Q: What is the target?

A: It is a lipocalin-like domain-containing protein from Bacteroidota, and the sequence may cover just one domain of it.

Q: The target sequence is: MEMKFKTTGLRTLLLLVASFITFASTAQDLSGNWKLNTSKSKLNAEFSMAPGEVIITHNGNNLTVEKHHDFQGQAFTSKDNFTLDGKECINEGFQGTKKKSTANWSDDKKVLTIKSSLDMGDGGLVTITETLTLESGILTMVSAASSNWGDFSETQVFEKK

The starting minibinder is: EESSEALRTALALLKYFYASGKPEPSTLVQLMVFLTDVMSDVDDEDAEIVEEIRDAFRELLERRRRR

Structure prediction before any mutation:
Amino acid sequence: MEMKFKTTGLRTLLLLVASFITFASTAQDLSGNWKLNTSKSKLNAEFSMAPGEVIITHNGNNLTVEKHHDFQGQAFTSKDNFTLDGKECINEGFQGTKKKSTANWSDDKKVLTIKSSLDMGDGGLVTITETLTLESGILTMVSAASSNWGDFSETQVFEKK
Amino acid sequence: EESSEALRTALALLKYFYASGKPEPSTLVQLMVFLTDVMSDVDDEDAEIVEEIRDAFRELLERRRRR
Repeated sequence: MEMKFKTTGLRTLLLLVASFITFASTAQDLSGNWKLNTSKSKLNAEFSMAPGEVIITHNGNNLTVEKHHDFQGQAFTSKDNFTLDGKECINEGFQGTKKKSTANWSDDKKVLTIKSSLDMGDGGLVTITETLTLESGILTMVSAASSNWGDFSETQVFEKK
Repeated sequence: EESSEALRTALALLKYFYASGKPEPSTLVQLMVFLTDVMSDVDDEDAEIVEEIRDAFRELLERRRRR
């Protein structure tokens, strides 16, 4: 089947429209104060590191994730910064360690995947995958980690405060 | 101060798991990630308790290797 040249203007217009539609789908804003809903979450029974609140600042290509943990009445807070372009980001880890991360959107811009690695200083490596999905005002974070000592996975469901 | 209390709670948690002798492998990985998250912004004034926490976690890992 030969290419139809008399439709060239229409194809160019359709490609431009499709490009605008694709970029419009990247307009999701993850920003907010997100409170954990434990009853909708799938957390490990023996021990869960799920933060009780996550504060996200999402400004263009920059994402700040602030996790607030409450364990046995004690508050613990962490703050990580990412660029959402697959470039390596370095955040501080446990005294002398570095947490190296990449963050990428799925092709349809509906799932953000943050892949991190921790070098524990004895040659051991922990890899962490966090996927964030925002749908109908519900932020779902699937947090999984793998190491020589074991693996874990949790589904953490957050609702906007 | 609140950061010192949180660090002492983390140390107590590690000592609890050491005394129980049976943390699941998934619990060890979660502790690792949790400690990394909660100790990422620790002042030099807390260096002694941070070292205690590191030593307690190392002991927990070594106990598992022996078994």

What is the site like?

A: It is formed by strands and their connecting loops, with aromatic target residues such as F47, F71, F76, F94, W149 and F152, and charged ones such as E46 and K99. The binder has three helices, and the second makes most of the contacts. All structures and binding effects here come from computer modelling, not measurement.

Q: In the first trial, does V38M+R54S make the binder–target association less stable?

A: No, predicted stability is about the same, so the starting design remains the running best. In helix 2, M38 keeps valine's contact with target F76 and also reaches F71. In helix 3, S54 still hydrogen-bonds to target Q95 but lacks arginine's packing against it. The gain and loss may cancel.

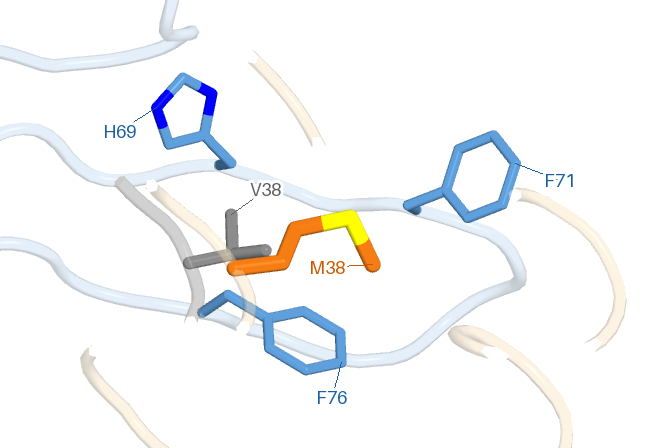
V38M near target H69, F71 and F76, with the old side chain gray, the new one orange and target residues blue. The close-ups each come from a single predicted structure, whose polar contacts are dashed; the text follows the consensus of the predictions, so the two can differ.

Q: How does Q30R+D37E alter the way the binder recognises the target?

A: Predicted recognition worsens, and the variant has no reliable placement. Both positions are in helix 2: Q30 hydrogen-bonds to the backbone of target F47, and D37 forms a salt bridge with target K99, close to the like-charged D80. Longer side chains may fit poorly, but either substitution could be responsible.

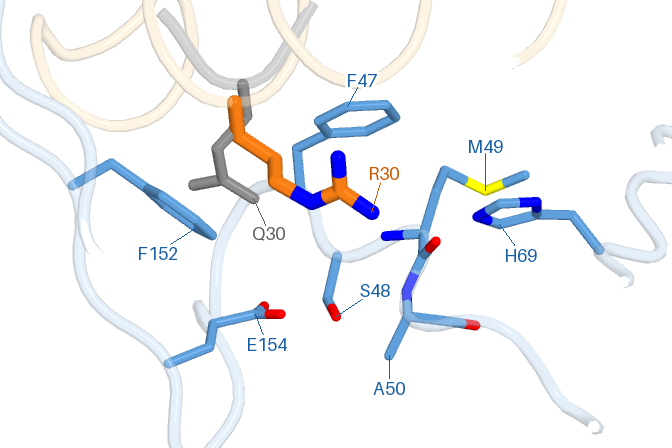
Q30R near target F47, M49 and F152.

Q: Predict the direction in which M39I+L61Q shifts affinity.

A: Downward; predicted affinity drops, with no dependable bound structure. M39 in helix 2 rests on target F94, and L61 in helix 3 on target W149. Branching at one position or polarity at the other could spoil the packing against these rings.

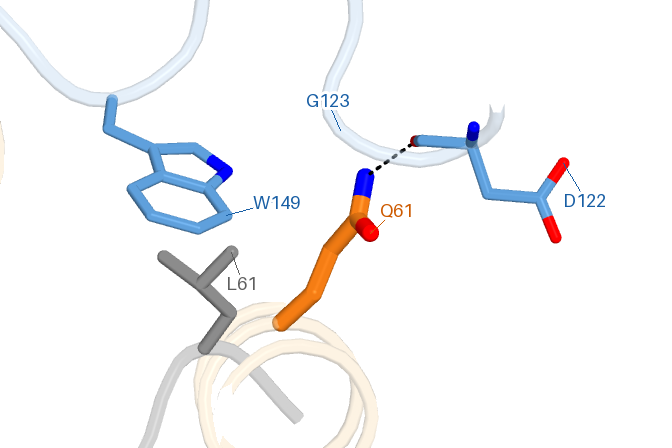
L61Q near target D122 and W149.

Q: Suppose L13I+K22Y were introduced. What would happen to binding?

A: It would probably weaken, and the model cannot settle on a pose. L13 in helix 1 lies against target F47 and F71, while the loop residue K22 only grazes target E46. Isoleucine's different shape may suit the rings less well, though the tyrosine could also be at fault.

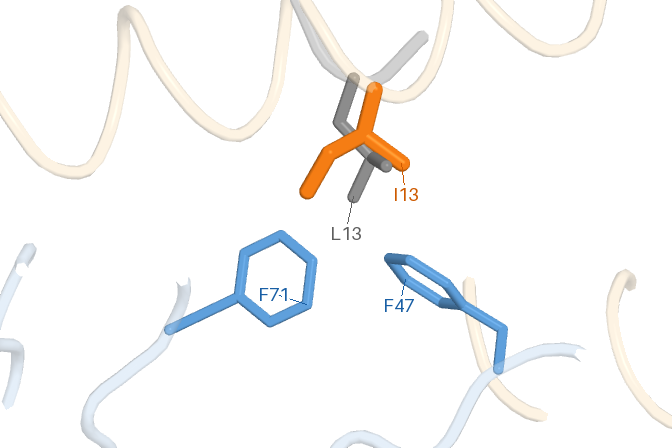
L13I near target F47 and F71.

Q: Does E2L make the association less stable?

A: No, it is predicted to become far more stable, and this is the new running best. Near the binder's N-terminus, E2 hardly reaches target Q74, whereas L2 packs against target F76. A hydrophobic side chain covering that ring plausibly anchors this end of the binder. Binder T36 also gains contact with target T97.

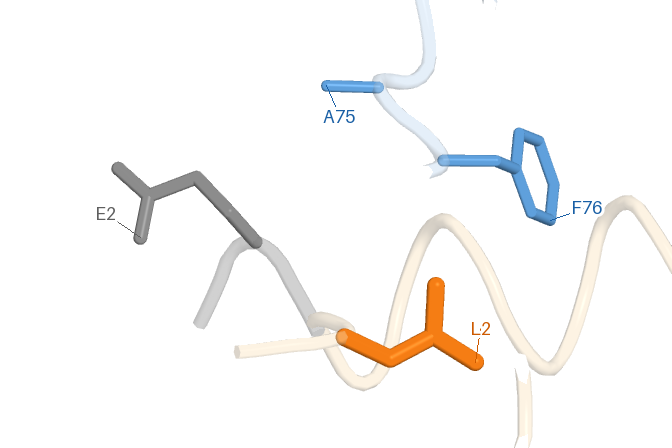
E2L near target A75 and F76.

Q: How does V29E alter recognition?

A: Predicted recognition becomes much worse, with no trustworthy pose. V29 in helix 2 nestles against target G150 and F152. This snug, nonpolar spot seems to need valine's shape, and burying a charge there would be costly.

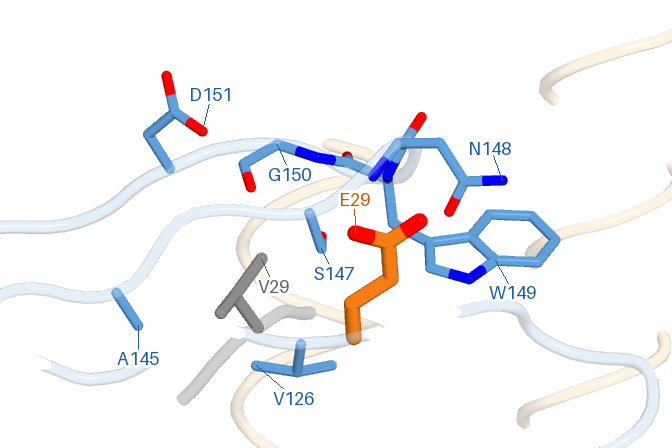
V29E near target A145, W149 and G150.

Q: Which way does S26T+V29A shift affinity?

A: Sharply downward in the prediction, and the binder's position becomes uncertain. S26 and V29, about a turn apart in helix 2, both touch target F152. Alanine may leave a gap where valine fits, although threonine's added methyl group could also interfere.

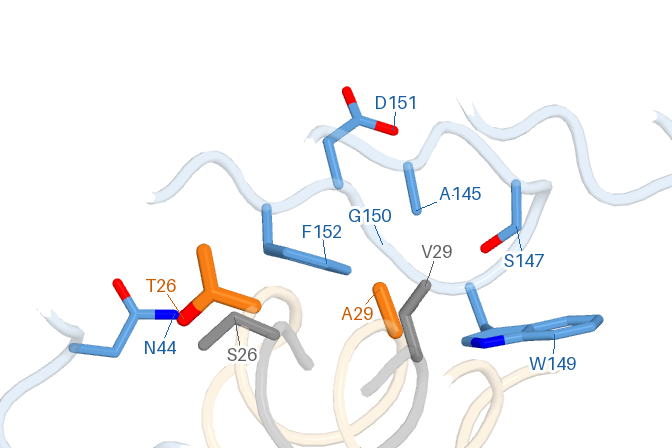
S26T+V29A near target G150, D151 and F152.

Q: What would happen to binding with L2F+E24A?

A: It is predicted to weaken greatly, leaving no credible pose. Phenylalanine may be too bulky for leucine's place on target F76. The loop residue E24 packs against target E46 and hydrogen-bonds to it through the backbone, despite their like charges. Alanine removes that repulsion but also most of the side chain, and the two substitutions cannot be separated.

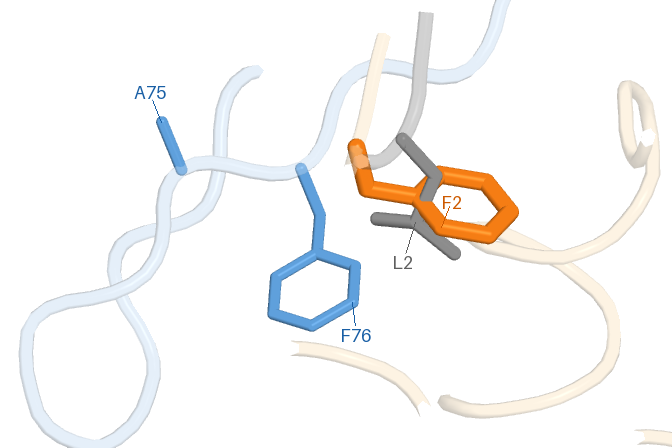
L2F near target A75 and F76.

Q: Does L13V+P23R make the association less stable?

A: Yes, far less stable in the model, which finds no convincing arrangement. Valine is shorter than L13 and may fall short of target F47 and F71. P23 only brushes target E46, but replacing a proline could also change the shape of the binder's loop.

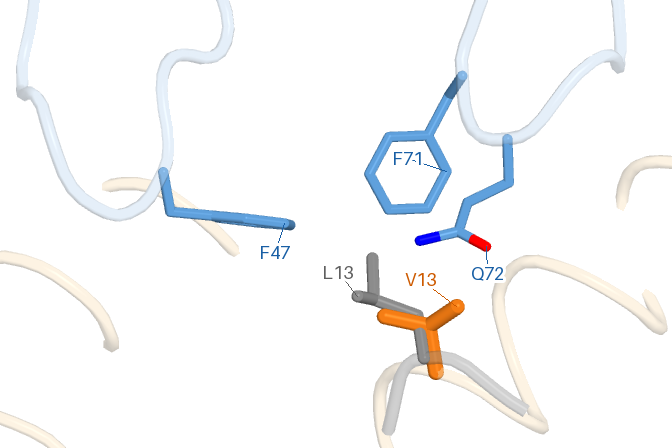
L13V near target F47 and F71.

Q: How does Q30R alone alter recognition?

A: Predicted recognition worsens greatly, without a reliable pose. In the running best, Q30 hydrogen-bonds to the backbones of target F47 and M49 and packs against F47, S48 and F152. Arginine is probably too large for this enclosed space, and this trial shows it does harm without D37E.

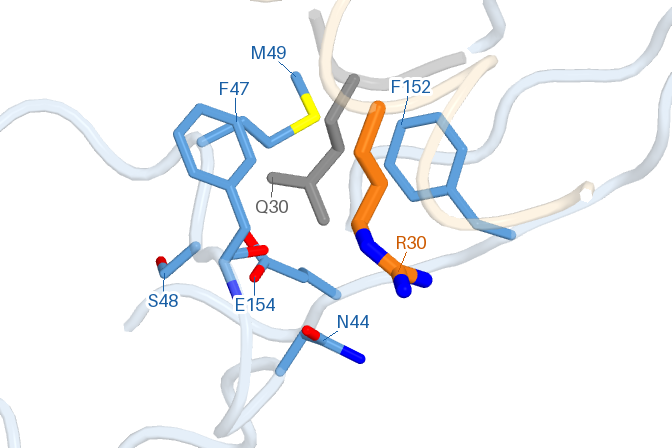
Q30R near target F47, S48, M49 and F152.

Q: Predict how L2Y+E51H shifts affinity.

A: Downward; affinity is expected to drop. Y2 loses leucine's packing on target F76 and only skims A75, although binder E1 gains a backbone hydrogen bond to target T77. Position 51 in helix 3 has no lasting target contact before or after, so the lost packing is the likelier cause.

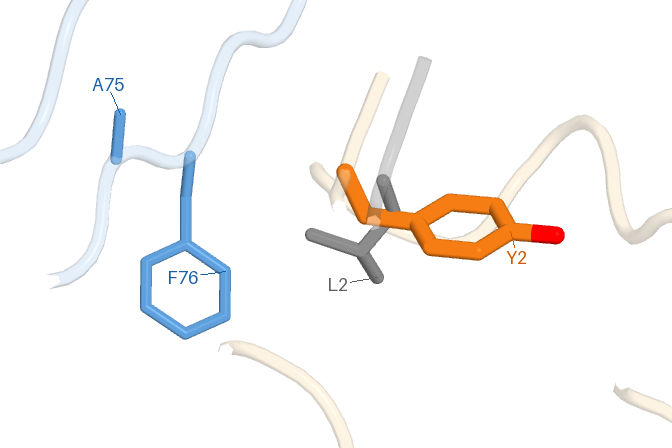
L2Y near target A75 and F76.

Q: Suppose E5S+F34I were introduced. What would happen to binding?

A: It would probably weaken a great deal, and no clear pose emerges. E5 in helix 1 makes only glancing contact with target Q74, whereas F34 in helix 2 sits among target M49, H69 and F76. Losing that broad ring is the more plausible cause, though it is not isolated.

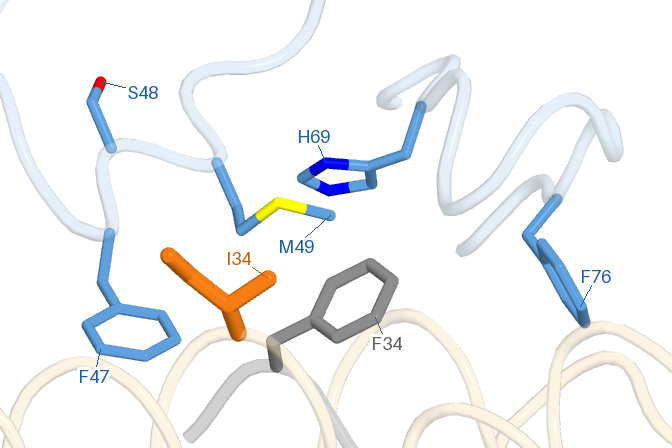
F34I near target M49, H69 and F76.

Q: Does T36N make the association less stable?

A: No, predicted stability rises, making this the running best. Like threonine, N36 in helix 2 packs against target G93 and L118 and shares a backbone hydrogen bond with F94. It gives up packing on target F94 and T97, but its side chain adds a hydrogen bond to the F94 backbone, which probably explains the gain.

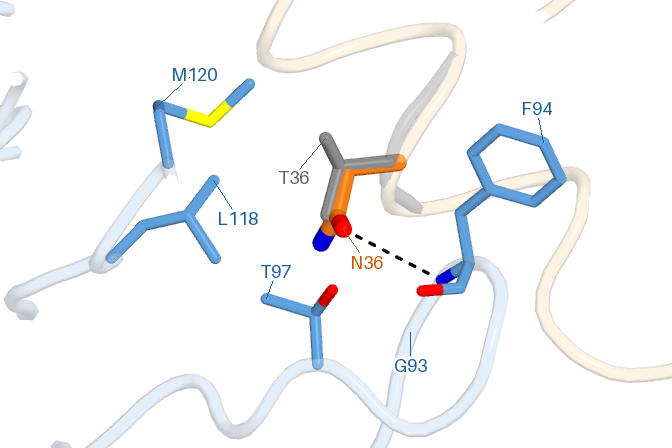
T36N near target G93, F94 and T97.

Q: How does S40A alter recognition?

A: Predicted recognition is essentially unchanged, and the running best keeps S40. Either side chain, in the loop after helix 2, rests on target G93, so the hydroxyl appears to contribute little.

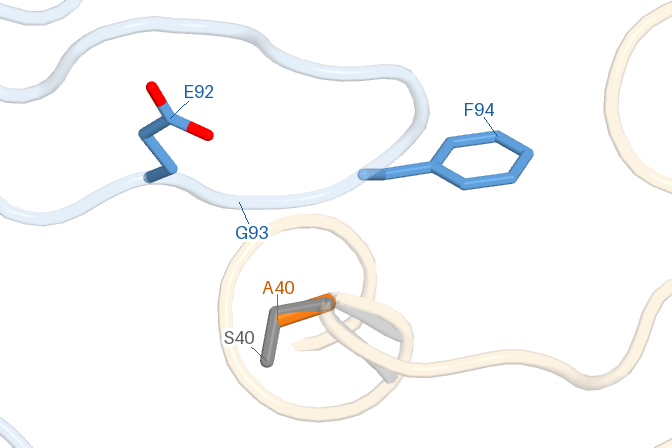
S40A near target E92, G93 and F94.

Q: In which direction does L35V shift affinity?

A: Downward, according to the model. In helix 2, V35 packs against target F94, which leucine scarcely reaches, but binder M32 loses contact with target M120 while binder F57 gains it. The contacts give no clear explanation; valine's lower helix propensity may contribute.

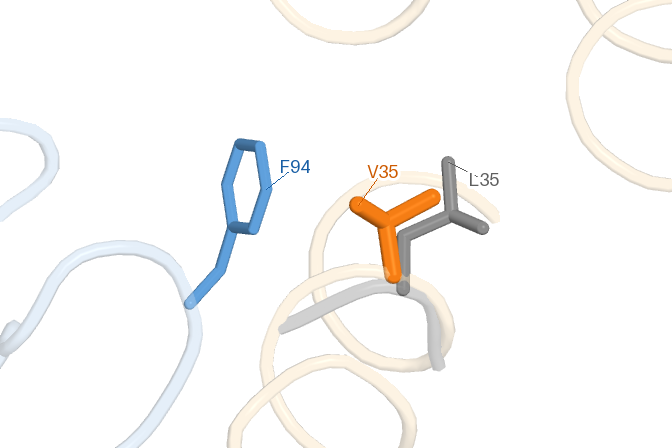
L35V near target F94.

Q: What would P25G+V50A do to binding?

A: It would likely improve, and the pair joins the running best. At the start of helix 2, G25 only grazes target W149 and G150, much as proline does. A50 in helix 3 keeps valine's contact with target F94. Binder R64 gains a hydrogen bond to the backbone of target W149, so the smaller residues may let the helices settle differently.

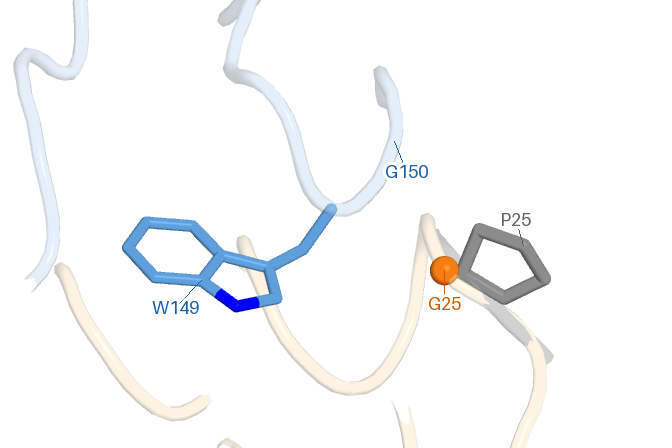
P25G near target W149 and G150.

Q: Does E24S+Q30G make the association less stable?

A: No, it becomes more stable in the model, and both substitutions are carried forward. S24 keeps the backbone hydrogen bond to target E46, adds one from its side chain and removes the charge repulsion. G30 gives up glutamine's hydrogen bonds and packing, and the R64 bond is lost too. However, binder S26 now bonds to the backbone of target D151, binder T27 bonds to target N44, and binder V29 touches target A145. Helix 2 may be seated better, but neither substitution can take sole credit.

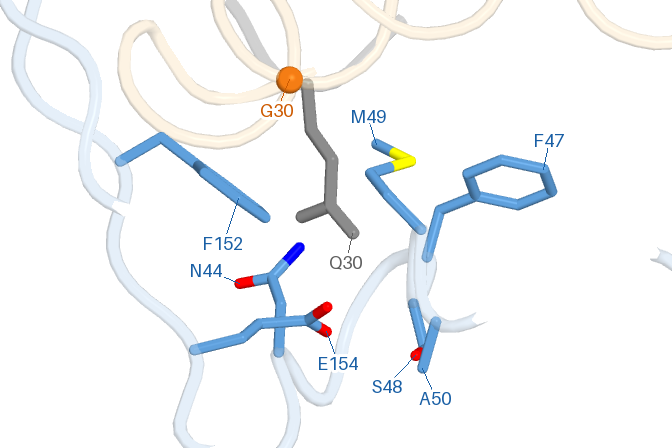
Q30G near target N44, F47, M49 and F152.

Q: How does G30N+V38A alter recognition?

A: Predicted recognition worsens. N30 restores a hydrogen bond to the backbone of target F47 and packs on F47 and F152, while A38 keeps target F76 but loses T77. Binder S24 loses its backbone bond to target E46, and binder T27 its bond to target N44. Filling position 30 may displace these neighbours, or the smaller alanine may be the cost.

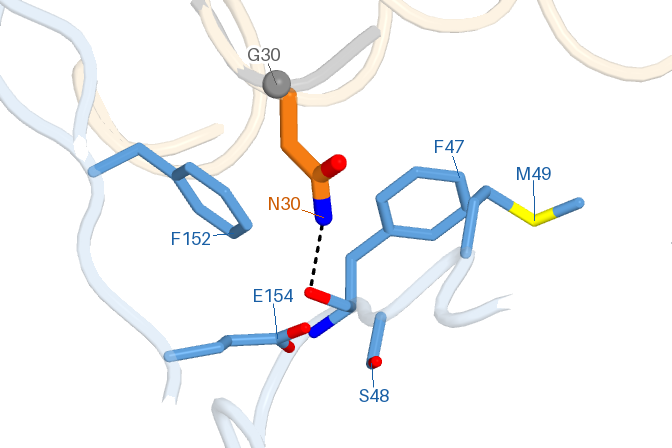
G30N near target F47, M49 and F152.

Q: Predict the direction in which G30A+F34L shifts affinity.

A: Downward; affinity likely drops. A30 adds packing against target F47, M49 and F152, while L34 trades target F76 for F71. Binder T27 again loses its bond to target N44, and binder V29 loses contact with target W149. Either crowding at position 30 or the missing ring at position 34 could explain it.

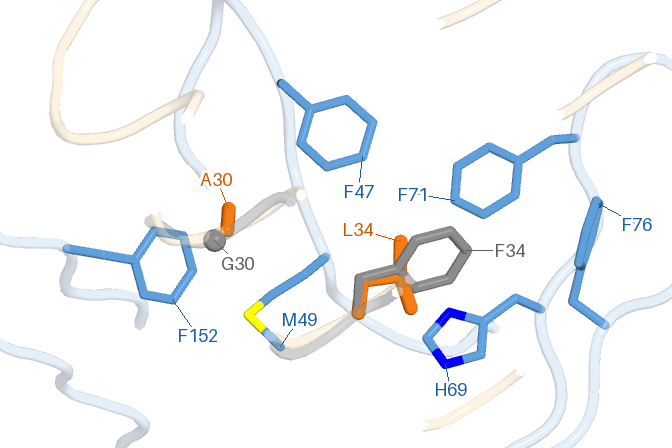
G30A+F34L near target F47, M49, F71 and F76.

Q: Which design is best overall?

A: The one carrying E2L+E24S+P25G+Q30G+T36N+V50A. Its modelled interface is confident, and it is predicted to bind far better than the start.

Its sequence is: ELSSEALRTALALLKYFYASGKPSGSTLVGLMVFLNDVMSDVDDEDAEIAEEIRDAFRELLERRRRR

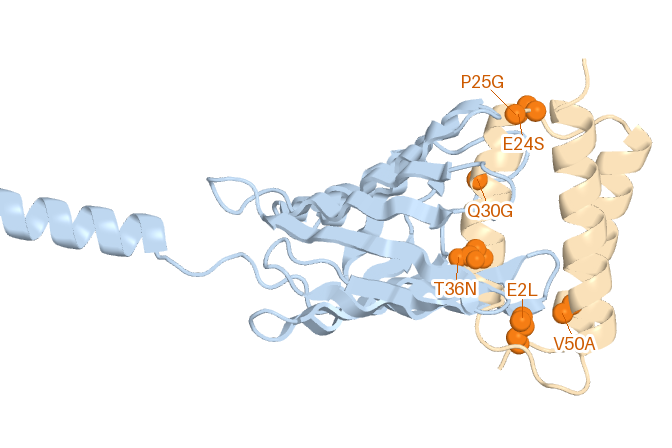
The final complex, with the target pale blue, the binder pale orange and side chains that differ from the start as orange spheres.

Q: What does this target want from a binder?

A: The predictions favor well-fitted hydrophobic side chains on the target's aromatic residues: leucine at binder position 2 against F76, and valine at 29 against G150 and F152. They also support keeping binder L13 on F47 and F71, F34 among M49, H69 and F76, M39 on F94 and L61 on W149, although these are changed only in pairs.

For polar contacts, they favor asparagine at 36 bonding to the target's F94 backbone and serine at 24 facing target E46, with binder D37 still paired to target K99. Serine 24, the glycines at 25 and 30 and alanine 50 all have support only from paired substitutions.

The clearest things to avoid are glutamate at 29, arginine at 30 and valine at 35, and probably aromatic rings at position 2. A new contact is not enough in itself, since several variants gain one and still lose predicted affinity.